# Side-chain preferences of a nanobody against a Phycisphaerae anti-sigma factor antagonist

Target, the anti-sigma factor antagonist: MEVKEEQLNGHPVIAPQGDVDLGNSKDLQYHLRQSLNKKPKQLVVDLGGVPYMDSSGVATLVEAMQVSRRSGVSLVLCAMTPRVKSIFEIARLDKVFRIVDSRDQITNA

Starting nanobody (VHH): QLQLVESGGGLVQAGGSMRLSCAASGFIHILFMGWHRQAPGKQRELVAKIIRDLTEYDDSVKGRFTISRDNTKNTVYLQMNSLKVEDTAVYYCAALNIRRGVPTEYWGQGTQVTVSS

Structure prediction before any mutation:
Amino acid sequence: MEVKEEQLNGHPVIAPQGDVDLGNSKDLQYHLRQSLNKKPKQLVVDLGGVPYMDSSGVATLVEAMQVSRRSGVSLVLCAMTPRVKSIFEIARLDKVFRIVDSRDQITNA
Amino acid sequence: QLQLVESGGGLVQAGGSMRLSCAASGFIHILFMGWHRQAPGKQRELVAKIIRDLTEYDDSVKGRFTISRDNTKNTVYLQMNSLKVEDTAVYYCAALNIRRGVPTEYWGQGTQVTVSS
């Protein structure tokens, strides 16, 4: 899968493109792990390019969040499509992750 | 086909312990599982959930209940310690599967837990 890697005010941004499923969630996992291993102050995951995901996609983000907590990295998800947002709400993950509507709402504090 | 089967319920004295099991058959891999309960005359409420390694608990059971999973058996457990009369309920295993962006919830038939004083 295509994963765009960018910077926002010096913080890494990971932006997967396309649906996230069992066939490609390992690629997303690899990118998230590489970025988290650098122990940035903040890691942004921009989901605006993800029309939907399955359980493997959601679980990959859960793993990244757990790694971020152990590593002292602030993990922020942003720009969720309505379908992805609905999945997180049904899974009751909307209160577990730090989620914002767009990159513009992301700050250092 | 896809079935969740709870076991381990029964009668226990207050202060006692009990372990519930939920076997999931027909699933290849289950990432999202949990326990809910429904006391007489009340709505069903979430007790604990597990997503891969993430666990979360309702405040009323935190510190007393532990959810865990054996991925090799597609089985989830609820260890209930320091049981109170208020914990009396039918306990339901639940699973969430998301395929091609479509979430589907699965429920067991429930197991009765009765805590006597």

The site was largely helical, comprising target residues from Tyr52 to Gln66 and a second stretch from Arg83 to Val96. The binder's CDR1 lay against target Ser55 and Val58, CDR2 covered the surface around Val62, and CDR3 reached from Tyr52 to Ile90. Numbering is sequential along each chain and follows no antibody scheme.

All structures and binding effects were computed from modelled interfaces, and none was measured. Each round mutated the best design so far, the incumbent, and was compared with it.

## The CDRs along target Ser55 to Gln66

Round 1 mutated binder Ile51 to Leu, Asn97 to Ser and Ile98 to Val, which produced tighter predicted binding. Val98 kept both hydrogen bonds to target Ser55, one between backbones, and still rested on Asp54 and Ile87. Leu51 exchanged target Leu93 for Ala59, while position 97 stayed peripheral. Binder His29 gained a backbone hydrogen bond to target Ser55, and binder Leu31 replaced Phe32 against target Val58. CDR1 may therefore have seated better, although no one mutation could be credited. All three were carried forward.

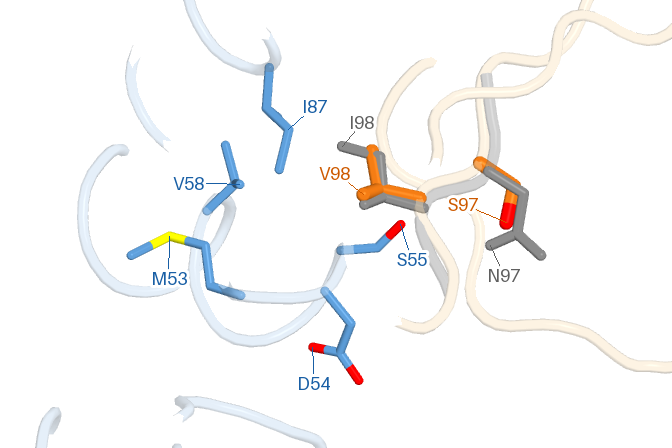
Binder Ile98 to Val and Asn97 to Ser near target Asp54, Ser55 and Ile87, with old side chains gray, new ones orange and target residues blue. Here and below, any dashes link polar atoms that lie close in one sampled model; the discussion ignores those that don't recur across predictions.

In round 2, Leu31 to Tyr, Leu51 to Phe and Arg52 to Lys made the nanobody a much poorer predicted binder than the incumbent. The leucines had covered target Ser55, Val58, Ala59 and Val62, where aromatic rings may not have fitted. The variant could not be placed reliably, so this remained conjecture.

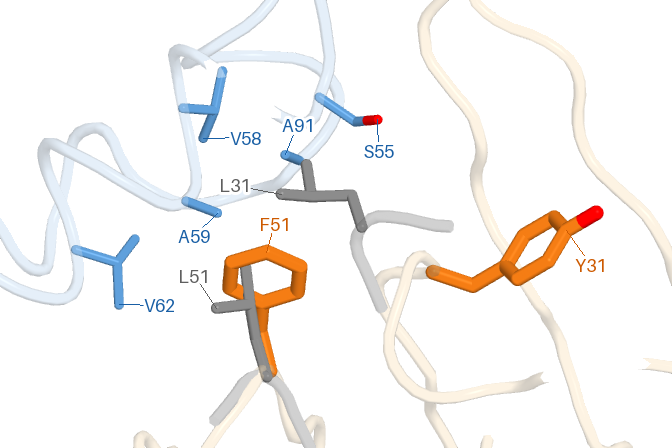
Binder Leu51 to Phe and Leu31 to Tyr near target Ser55, Val58, Ala59 and Val62.

The round 3 variant, with binder Asp53 to Ser and Leu54 to Trp, gained predicted affinity. Ser53 formed a hydrogen bond with target Gln66, which the aspartate had only grazed. Leu54 had met target Val62 and Met65, whereas the tryptophan spanned Val62, Gln66 and Val96, plausibly burying more nonpolar surface. Both mutations entered the incumbent.

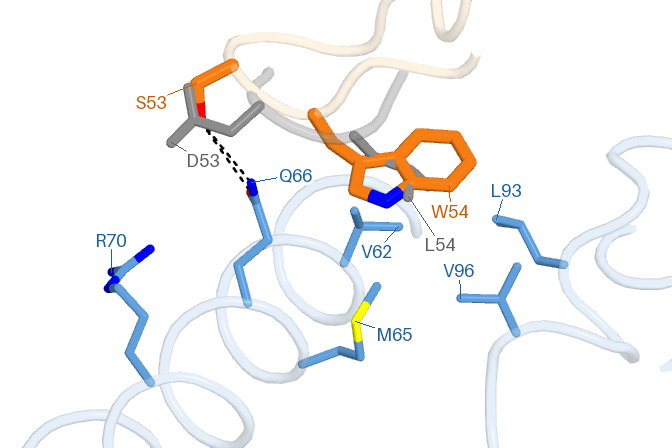
Binder Leu54 to Trp and Asp53 to Ser near target Val62, Met65, Gln66 and Val96.

## CDR3 at target Tyr52 to Ser55

Round 4 changed binder Ser97 to Arg and Val98 to Asp, and the variant was expected to bind far worse than the incumbent. Asp98 hydrogen-bonded to target Tyr52 but gave up the valine's packing and both bonds to Ser55. Arg97 found no stable partner. A carboxylate was probably ill suited to a position between the target's acidic Asp54 and nonpolar Ile87.

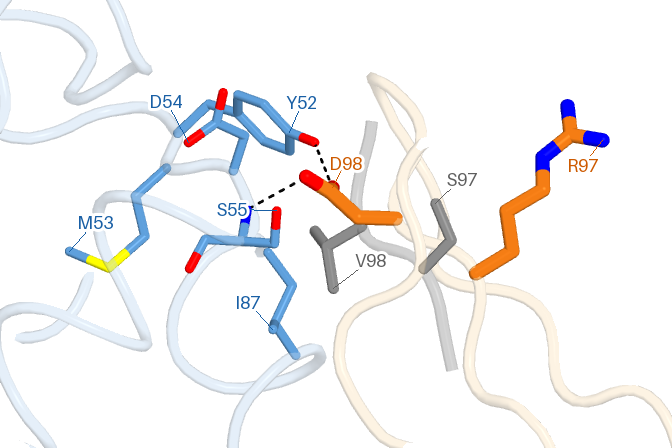
Binder Val98 to Asp and Ser97 to Arg near target Tyr52, Asp54, Ser55 and Ile87.

## CDR2 around target Val62

In round 5, binder Leu51 to Lys alone produced much weaker predicted binding. No dependable complex emerged. The leucine had lain on target Ala59 and Val62, so the likely cost was the burial of a charge against hydrocarbon.

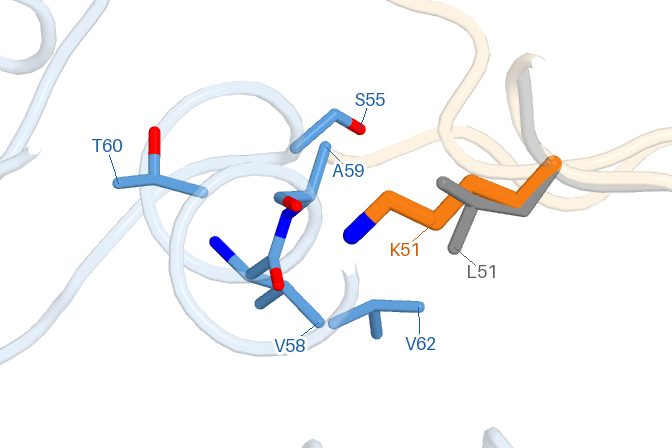
Binder Leu51 to Lys, laid onto the earlier design's pose, near target Val58, Ala59 and Val62.

Trp54 to Thr and Arg100 to Tyr, in round 6, made the nanobody a far poorer binder in the model. Thr54 only brushed target Gln66 and lost the indole's contacts with Val62 and Val96. Binder position 100 was marginal before and after, which suggested that the lost tryptophan mattered more.

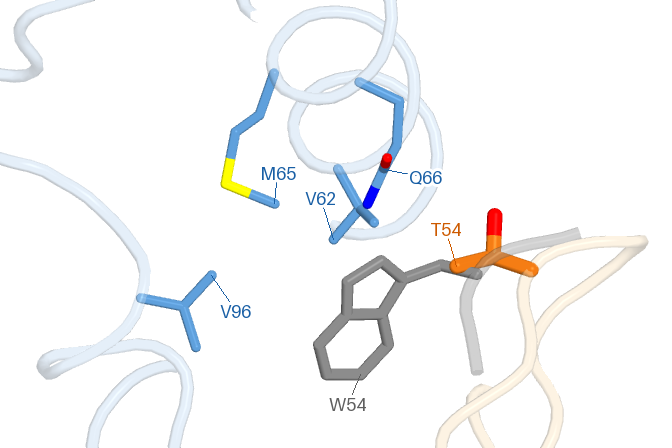
Binder Trp54 to Thr near target Val62, Met65, Gln66 and Val96.

## CDR1 around target Ser55

The round 7 variant, carrying binder Leu31 to Trp, Arg52 to Phe and Arg100 to Leu, lost a great deal of predicted affinity. Its position on the target was uncertain. In the incumbent, Leu31 fitted against target Ser55, Val58 and Ala59, and binder Arg52 formed a salt bridge with target Glu63. Crowding at the first site or loss of charge at the second could have contributed.

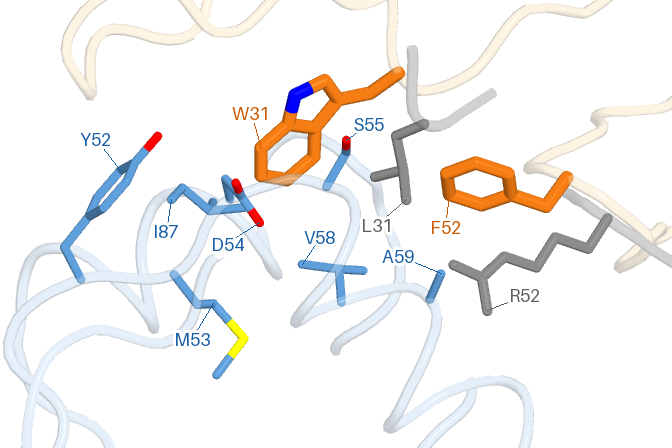
Binder Leu31 to Trp and Arg52 to Phe, shown with target Ser55, Val58 and Ala59.

With binder Leu31 to Val and Ser53 to Asp, the round 8 design was expected to bind worse than the incumbent. Asp53 preserved the hydrogen bond to target Gln66. The shorter Val31 lost target Ala59 and the backbone hydrogen bond to Ser55, making it the likelier cause.

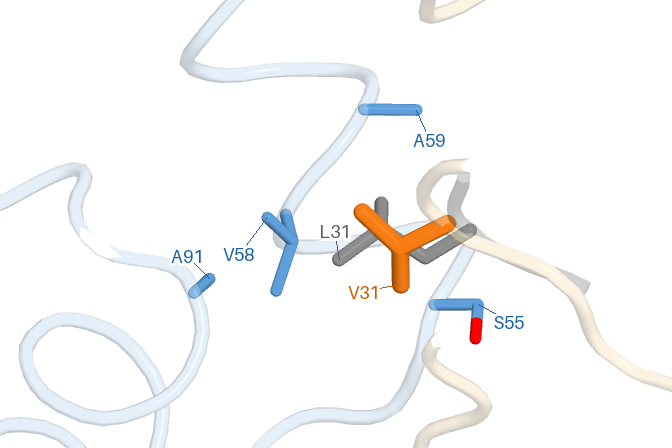
Binder Leu31 to Val near target Ser55, Val58 and Ala59.

Round 9 combined binder Leu31 to Thr, Phe32 to Tyr and Arg52 to Lys, producing much weaker computed binding. No trustworthy arrangement was found, so the new contacts were unknown. Threonine may have been too short and polar to replace leucine on target Val58 and Ala59, but its effect could not be separated from the others.

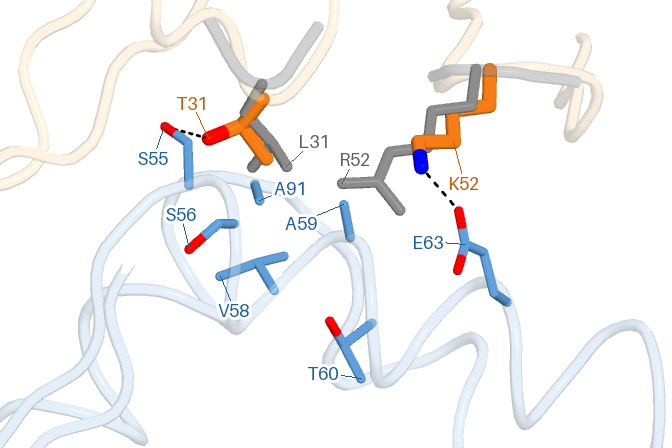
Binder Leu31 to Thr and Arg52 to Lys near target Ser55, Val58, Ala59 and Glu63.

In round 10, His29 to Gln left the nanobody a roughly equivalent binder by prediction. The glutamine kept the backbone hydrogen bond to target Ser55 and added a bond to Asp54. Such bonds compete with water, which may explain the lack of benefit. The incumbent retained His29.

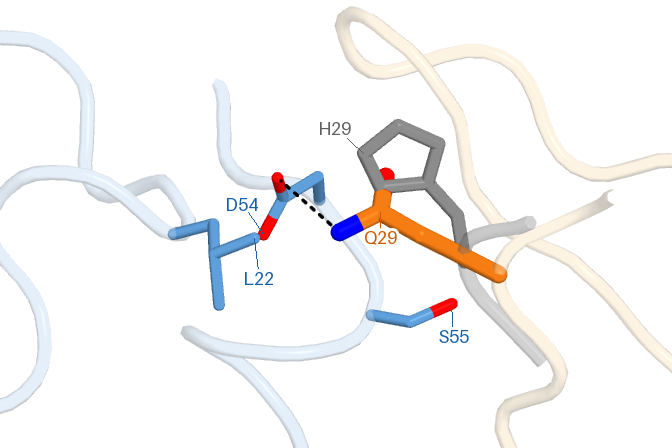
Binder His29 to Gln near target Leu22, Asp54 and Ser55.

## Target Gln66 and the surface from Ile90 to Leu93

The round 11 variant, with binder Ser53 to Gly and Ser97 to Gly, lost predicted affinity. Without a hydroxyl, position 53 no longer hydrogen-bonded to target Gln66, while position 97 remained at the fringe of target Ser55. Two glycines may also have made the loops costlier to order.

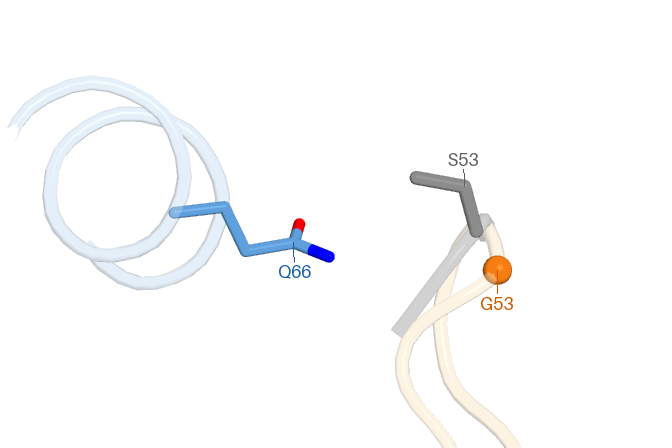
Binder Ser53 to Gly beside target Gln66.

Round 12 introduced binder Leu51 to Ile and Glu105 to Arg, and the design was expected to bind better than the incumbent. The restored isoleucine reached target Leu93 while keeping Ala59 and Val62. Glu105 had lacked a consistent partner, whereas the arginine hydrogen-bonded to the backbone of target Ile90, against which binder Leu96 now also packed. Either mutation could have helped, and both were kept.

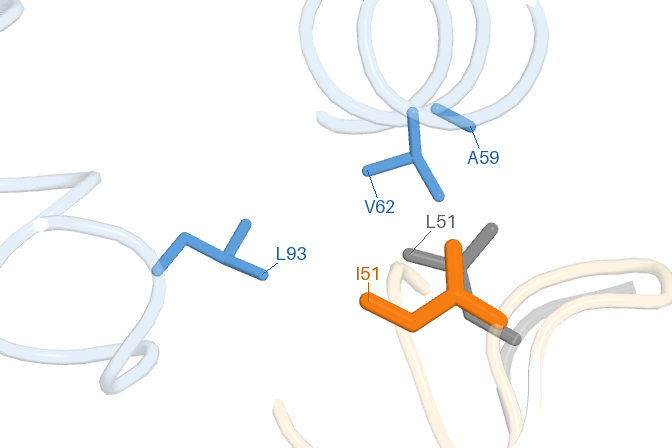
Binder Leu51 to Ile near target Ala59, Val62 and Leu93.

Binder Arg52 to Lys and Ser53 to Phe, in round 13, produced weaker predicted binding. The lysine maintained the salt bridge to target Glu63 but lost the arginine's packing against it. The phenylalanine side chain could not hydrogen-bond to target Gln66. Both losses were plausible causes.

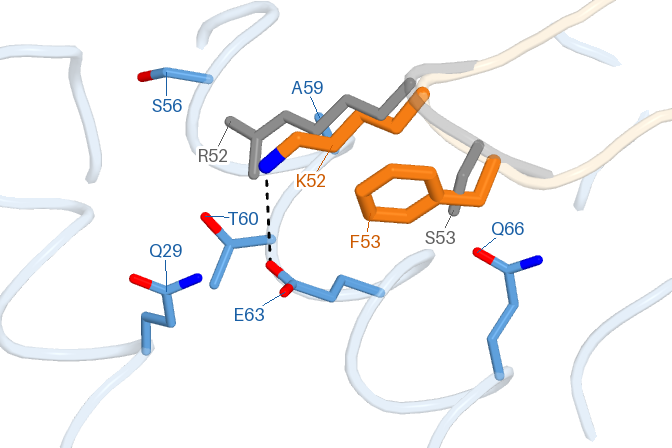
Binder Arg52 to Lys and Ser53 to Phe near target Ala59, Glu63 and Gln66.

## The CDR3 tip beside target Asp54

In round 14, Val98 to Leu and Arg100 to Asn made the nanobody a much poorer predicted binder. Leu98 touched only target Asp54, and Asn100 gave up the contact with target Tyr52. Binder positions 29, 31 and 98 all lost their hydrogen bonds to target Ser55, suggesting that the longer side chain at 98 had displaced both loops.

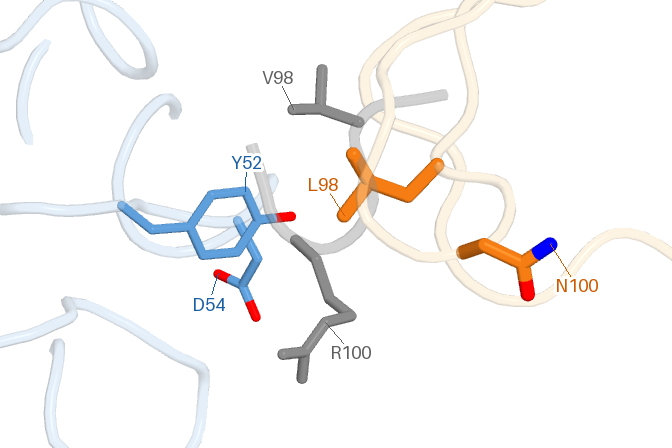
Binder Val98 to Leu and Arg100 to Asn near target Tyr52 and Asp54, with the old binder laid onto the new pose.

## Contacts near target Ala91 and Leu93

The round 15 variant, binder Phe32 to Glu, gained predicted affinity. The ring had rested on target Ala91, which the glutamate scarcely reached, so the contacts did not explain the gain. The mutation was carried forward.

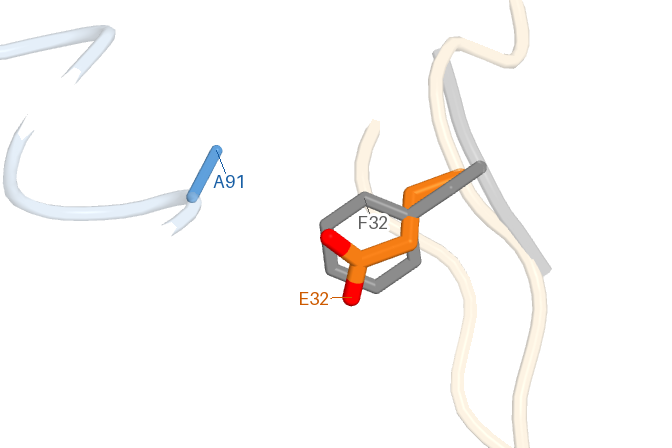
Binder Phe32 to Glu beside target Ala91.

With binder Ile51 to Leu and Ser53 to Asn, the round 16 design was expected to bind worse than the incumbent. Leu51 again fell short of target Leu93, and Asn53 lost the hydrogen bond to target Gln66. Either could account for the decline. If leucine carried a cost, its companion mutations in round 1 had presumably outweighed it.

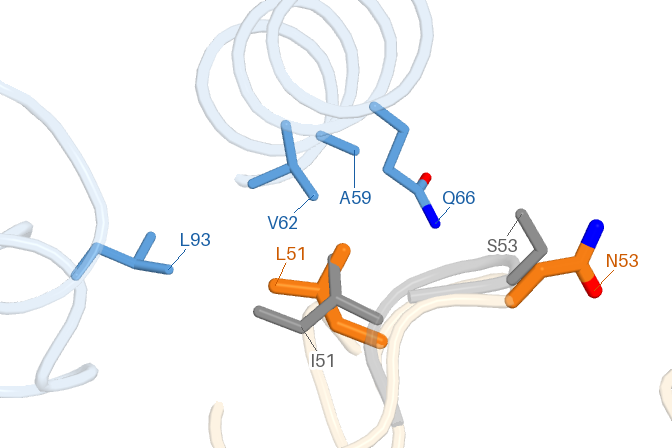
Binder Ile51 to Leu and Ser53 to Asn near target Ala59, Val62, Gln66 and Leu93.

## The whole interface

The best design came from round 15 and was predicted to bind far better than the starting nanobody. Its net mutations were Phe32 to Glu, Asp53 to Ser, Leu54 to Trp, Asn97 to Ser, Ile98 to Val and Glu105 to Arg.

Final sequence: QLQLVESGGGLVQAGGSMRLSCAASGFIHILEMGWHRQAPGKQRELVAKIIRSWTEYDDSVKGRFTISRDNTKNTVYLQMNSLKVEDTAVYYCAALSVRRGVPTRYWGQGTQVTVSS

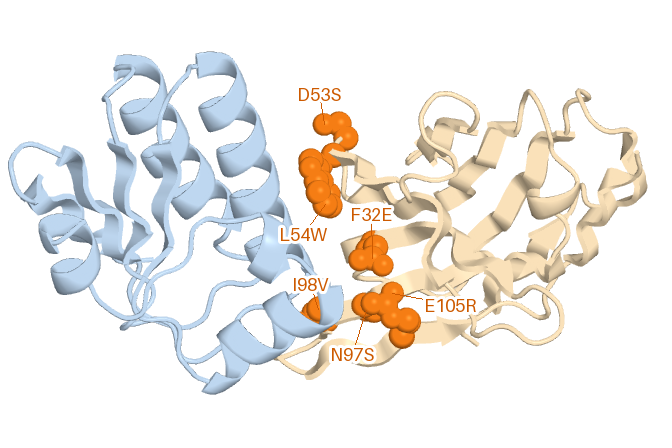
The final complex, with the target pale blue, the binder pale orange and side chains that differ from the start as orange spheres.

The predictions favored closely sized aliphatic residues around target Ser55, namely binder Leu31 and Val98, which joined His29 in backbone hydrogen bonding to it. On the nonpolar patch of target Val62, Leu93 and Val96, they favored a branched Ile51 and a broad Trp54 in the binder. The preferred polar pairs were binder Arg52 with target Glu63, binder Ser53 with target Gln66, and binder Arg105 with the backbone of target Ile90. Binder position 32 did better with glutamate than phenylalanine, and position 29 tolerated glutamine.

In the binder, the predictions argued against charge at 51 or 98, aromatic rings at 31 or 51, shorter side chains at 31 or 54, leucine at 98, and replacement of Arg52 or Ser53. Of these liabilities, only lysine at 51 was tested alone, and the rest were inferred from combined mutations.